Mutating an antibody Fv against a Spirochaetaceae transcriptional regulator

Target, the regulator or possibly one domain of it: MVQRFYFIEENEEIAGVYMDREIAREEAVYLKEDHPLDHFKLYSLTMAELENYPDEFDFAEDAGLVQHI

Starting Fv: VH: EVQLLESGGGVVQPGGSLRLSCAASGFKFRNSPMNWVRQAPGRGLEWVSAISGKGRNIYYADSVKGRFTISRDNSKNTLYLQMNSLRAEDTAVYYCAKNLLSGAYSYHYGLFAYWGQGTLVTVSS VL: DIVMTQSPLSLPVTPGEPASISCRSSQSLLTLLGNNRLDWYLQKPGQSPQLLIYLASNRYSGVPDRFSGSGSGTDFTLKISRVEAEDVGVYYCMQGFRTPKTFGQGTRLEIK

The site is an acidic surface of helices, strands and loops. At the start, CDR-H1 faces target D58 and E61, CDR-H2 covers E10 to E13, and CDR-H3 reaches A15 and Y18. VL lies along the helix bearing E26, E27, Y30 and D34. Binder residues carry VH or VL here, and unlabelled residues are the target's. Numbering runs sequentially along each chain, not by an antibody scheme. All structures and effects on binding are computed predictions, not laboratory measurements.

1. The first mutant is VH K28R/L101P. VH K28 forms salt bridges with D58 and E61, and VH L101 rests against F59. With these mutations, predicted binding is enhanced, and this becomes the current lead. VH R28 keeps those bridges, adds D62 and hydrogen-bonds to the D58 backbone. VH P101 only grazes D62 and A63, while VH N31 takes over at F59. The broad guanidinium group probably suits this acidic cluster, though the proline may also contribute.

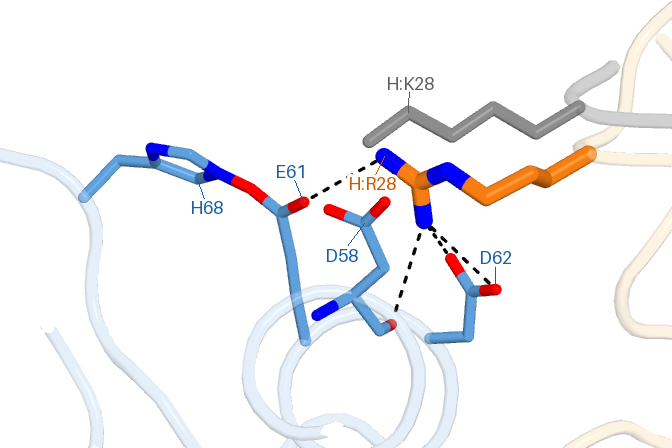
VH K28R, with the old side chain gray, the new one orange, and target D58, E61, D62 and H68 blue. The close-ups each come from a single predicted structure, whose polar contacts are dashed; the text counts only contacts that most of the models share.

2. VH N31T/VL L32D changes residues lying against F59 and E26, respectively. The model suggests about the same binding, so the lead stays. VH T31 hydrogen-bonds to D62, while VL D32 hardly reaches E26. The new bond may offset the lost packing.

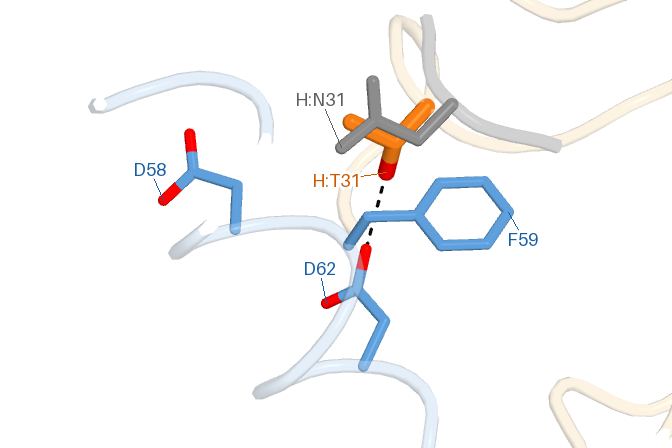
VH N31T beside target D58, F59 and D62.

3. VH R28K/S52E alters the arginine at the acidic cluster and a serine that hydrogen-bonds to E13. The mutant is predicted to bind far less tightly and is dropped. VH K28 holds only D58, and VH E52 puts a carboxylate close to E10 and E13. Charge repulsion and lost salt bridges probably both count against it.

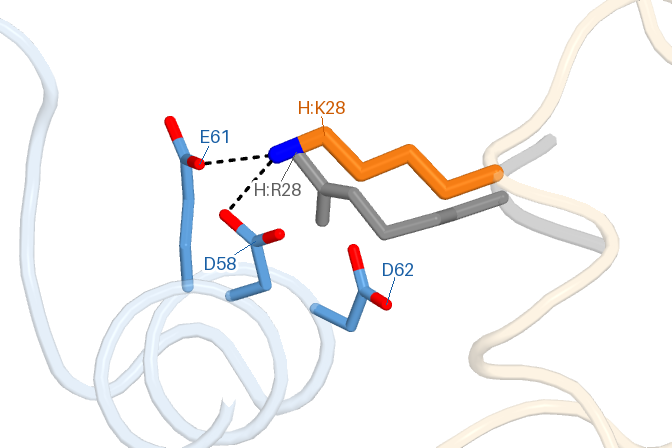
VH R28K beside target D58, E61 and D62.

4. VH Y109F/VL L30V changes two residues without persistent target contacts. We would expect an equivalent binder, and the lead stands. VH F109 still has no stable partner, and VL V30 just brushes Y30. VL T31 gains contacts at E26 and Y30 as VL R37 and VL G96 release Y30, perhaps an even trade.

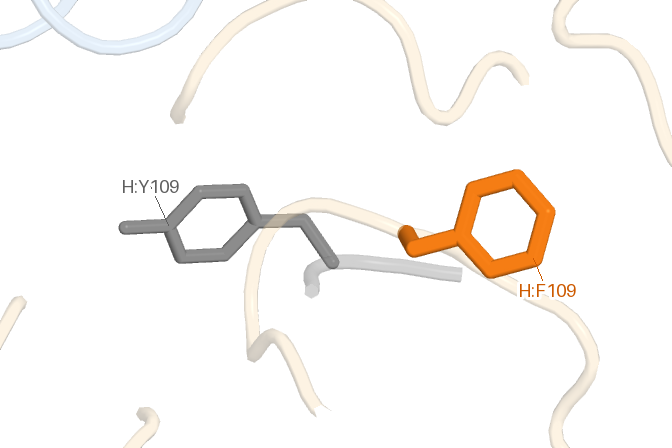
VH Y109F, with the old binder superposed on the new pose and no target residue near enough to draw.

5. VH N31T/Y107V replaces the asparagine against F59 and a tyrosine with no lasting contact in the current lead. The pair weakens predicted binding and is set aside. VH T31 again bonds to D62, VH V107 skims E10, and VL G96 and VL F97 lose backbone hydrogen bonds to Y30. Since mutant 2 tolerates the threonine, suspicion falls on the valine, whose branching might disturb CDR-H3.

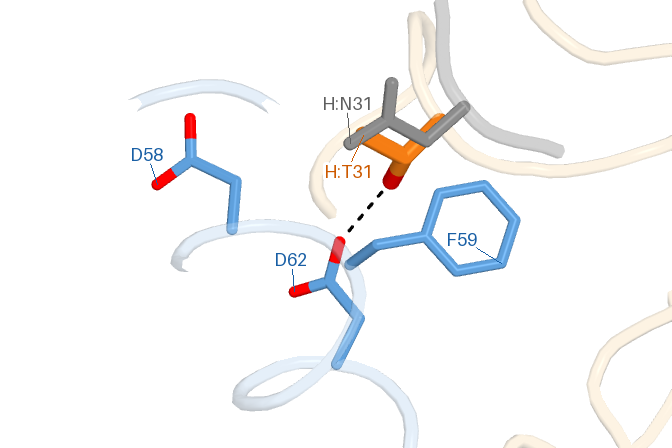
VH N31T with target D58, F59 and D62.

6. In VH A104G/Y109F, the outgoing alanine lightly touches V17 and Y18, and the tyrosine has no regular partner. The modelled interface is about as stable as before, so neither mutation is kept. VH G104 makes a main-chain hydrogen bond with V17, and VH F109 leans on E27. Glycine's added flexibility may cancel these gains.

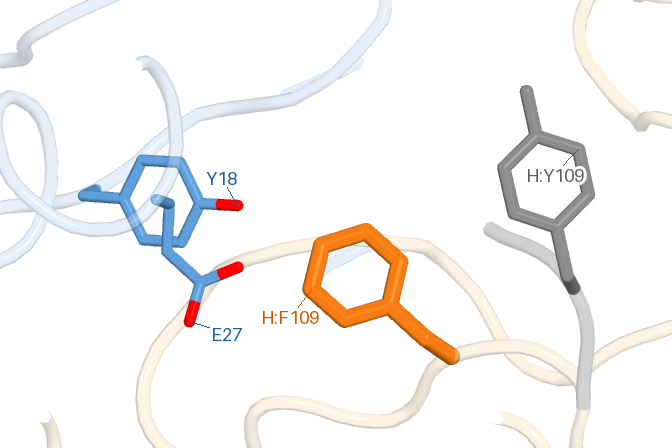
VH Y109F near target Y18 and E27, with the old binder superposed on the new pose.

7. Next is VH N57A/H108N. VH N57 hydrogen-bonds to N11 and the E10 backbone, while VH H108 bonds to E10 and sits against L31. Computed binding is diminished, and the lead remains. VH A57 makes only glancing contacts, and VH N108 turns to D34 and H35. Both mutations loosen the hold on E10, a likely cause.

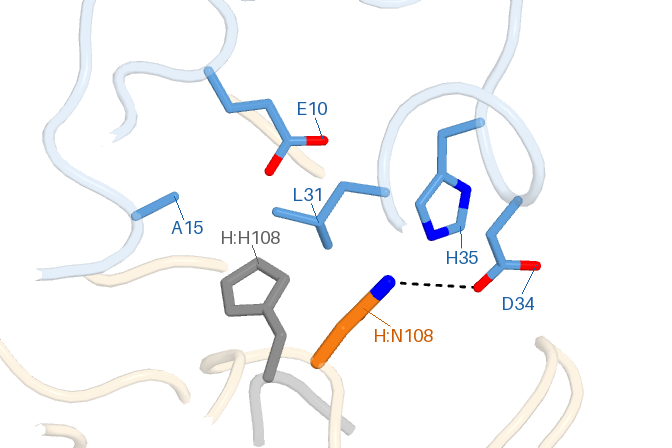
VH H108N among target E10, A15, L31, D34 and H35.

8. VH K54N/VL R37Y replaces a lysine that contacts E13 and an arginine that salt-bridges E27 and engages Y30. The prediction is for poorer binding, so the mutant is discarded. VH N54 preserves the E13 contacts, although VH R56 loses its own. VL Y37 offers E27 only a hydrogen bond. Removing two positive charges is plausibly costly against so acidic a surface.

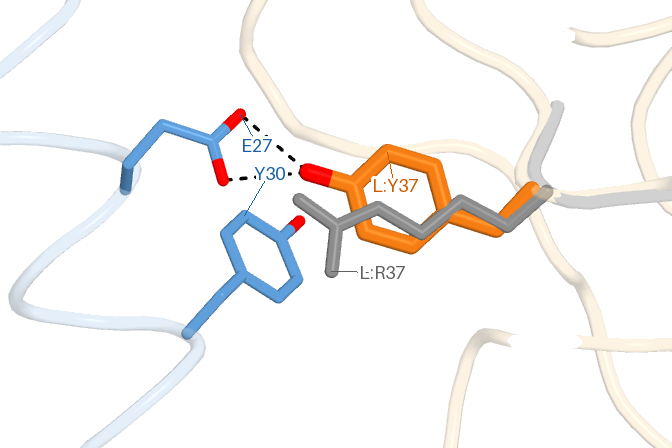
VL R37Y beside target E27 and Y30.

9. VL L32D/F97L changes the leucine against E26 and a phenylalanine that meets Y30 through packing and a backbone hydrogen bond. This mutant is predicted to bind more tightly and becomes the current lead. VL L97 still lies against Y30, and VL D32 bonds to E26 through its backbone, despite their like charges. Farther away, VH S102 and VH G103 gain hydrogen bonds to the V17 backbone, and VH P101 settles against A63. The benefit may come from this reseating, and neither mutation can be credited alone.

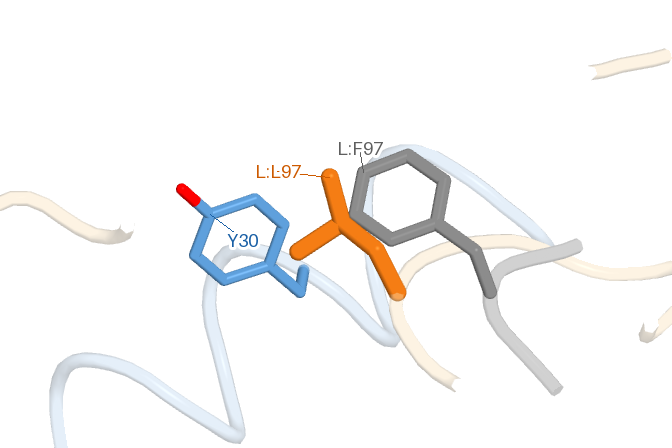
VL F97L beside target Y30.

10. VH A104G/Y109F returns on the new lead, where VH A104 grazes L65 and VH Y109 now hydrogen-bonds to E10. The expected result is an inferior binder, which is not kept. VH G104 makes only faint contacts, VH F109 disengages, and VH G103 loses its bond to V17. The same pair is neutral in mutant 6, so the tyrosine hydroxyl probably matters once it has a partner.

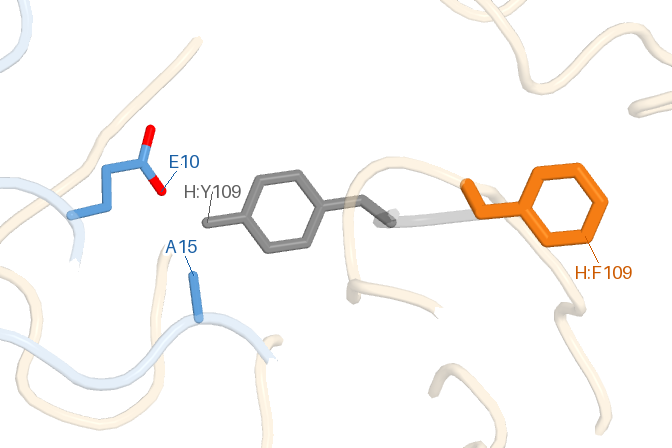
VH Y109F near target E10 and A15.

11. VH Y107V/Y109F replaces one tyrosine that skims E27 and another that bonds to E10. These mutations weaken modelled binding, and the lead holds. VH V107 has no persistent contact, VH F109 moves against L31, and VH P101 and VH S102 lose contacts. The missing hydroxyl at VH 109 and a shifted loop are plausible causes.

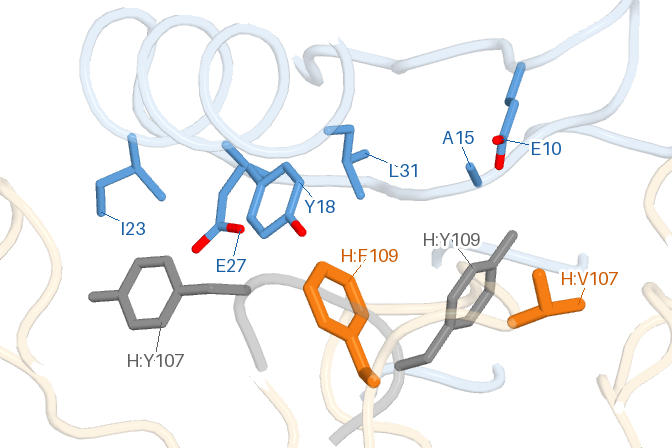
VH Y107V/Y109F among target E10, A15, Y18, I23, E27 and L31.

12. In VH R56N/Y107G, the outgoing arginine holds E13 by packing and a backbone hydrogen bond, while the tyrosine scarcely reaches E27. The interface is predicted to be about as stable, leaving the lead unchanged. VH N56 retains the E13 contacts and bonds to the N11 backbone, and VH G107 has no stable contact. Neither large side chain seems essential, so any penalty from valine at VH 107 is unlikely to reflect the missing ring alone.

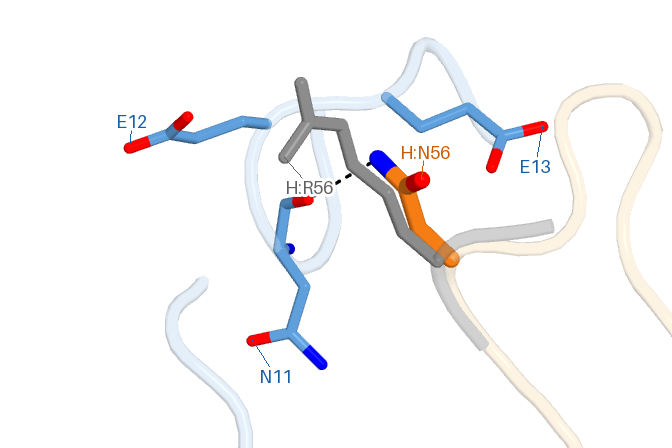
VH R56N beside target N11, E12 and E13.

13. VH R28N/VL L97W changes the arginine bridging D58, E61 and D62, and the leucine against Y30. Predicted binding is greatly diminished, and the mutant is dropped. VH N28 hardly reaches the cluster, VL W97 stays against Y30, and CDR-H3 loses its bonds to V17. The lost salt bridges are the likeliest cause, though the bulky indole may also shift the pose.

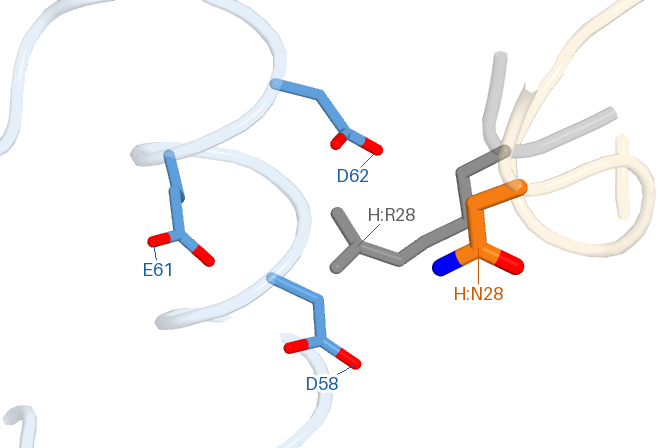
VH R28N beside target D58, E61 and D62.

14. Next comes VH Y59S/VL R98Q. VH Y59 hydrogen-bonds to E10 and D38 and rests on H35, while VL R98 lies against Y30 and pairs with E33 and D34. The model suggests worse binding, so the lead stays. VH S59 makes no lasting contact, and VL Q98 only brushes D34. Lost reach and lost charge probably both contribute.

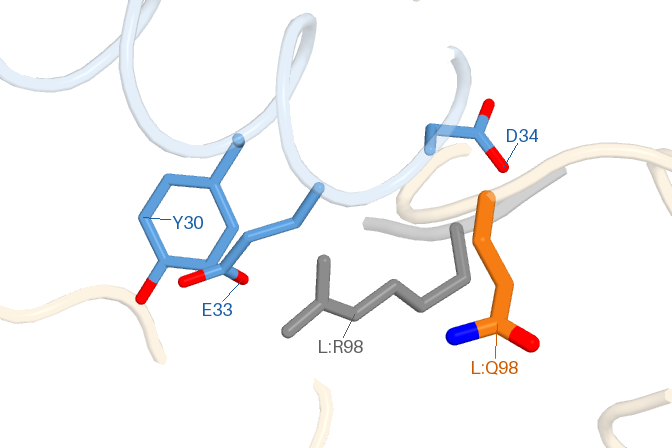
VL R98Q beside target Y30, E33 and D34.

15. VH R28Y/VL D32N replaces the arginine at the acidic cluster and the aspartate next to E26. The mutant is computed to bind far less tightly and is not kept. VH Y28 lies against E61 and D62 without salt bridges, while VL N32 hydrogen-bonds to E26 and Y30. Relieving the like-charge contact apparently cannot make up for losing the arginine.

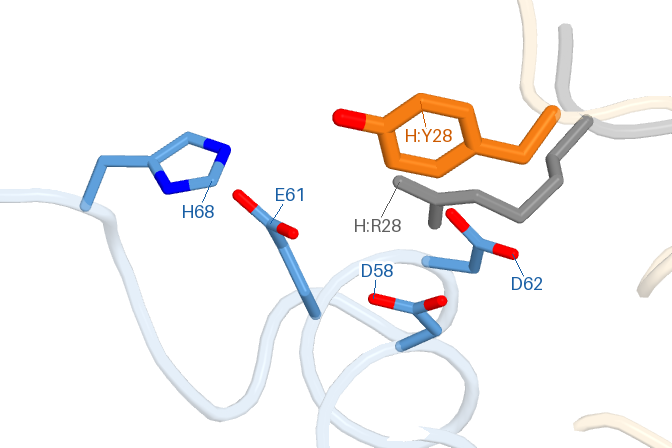
VH R28Y beside target D58, E61, D62 and H68.

The best design overall is mutant 9, carrying VH K28R/L101P and VL L32D/F97L. It is predicted to bind far better than the starting Fv, and its interface is modelled with confidence.

Final Fv: VH: EVQLLESGGGVVQPGGSLRLSCAASGFRFRNSPMNWVRQAPGRGLEWVSAISGKGRNIYYADSVKGRFTISRDNSKNTLYLQMNSLRAEDTAVYYCAKNLPSGAYSYHYGLFAYWGQGTLVTVSS VL: DIVMTQSPLSLPVTPGEPASISCRSSQSLLTDLGNNRLDWYLQKPGQSPQLLIYLASNRYSGVPDRFSGSGSGTDFTLKISRVEAEDVGVYYCMQGLRTPKTFGQGTRLEIK

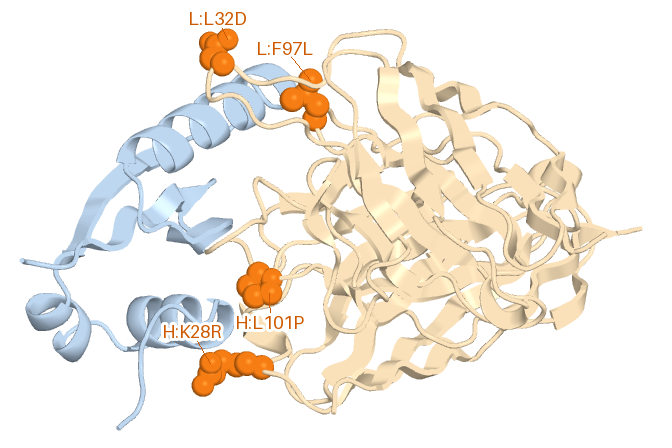
The final complex, with the target pale blue, the binder pale orange and side chains that differ from the start as orange spheres.

The predictions favor positive charge where it can pair directly with this target's carboxylates. The clearest case is arginine at VH 28, facing D58, E61 and D62: every mutant that replaces it fares far worse, though each carries a second mutation. Arginines also seem preferred at VL 37, against E26 and E27, and at VL 98, against E33 and D34. VH 56, which bonds through its backbone, accepts asparagine.

Around E10 to E13, the models favor neutral hydrogen-bond donors: VH S52, VH N57, VH Y59 and, in the final pose, VH Y109. The preferred design also has leucine at VL 97 against Y30, aspartate at VL 32, proline at VH 101 against D62 and A63, and the CDR-H3 loop bonded to the V17 backbone. The predictions argue against a carboxylate at VH 52, against shortening the donors around E10 or neutralizing the salt-bridging arginines and, more tentatively, against valine at VH 107.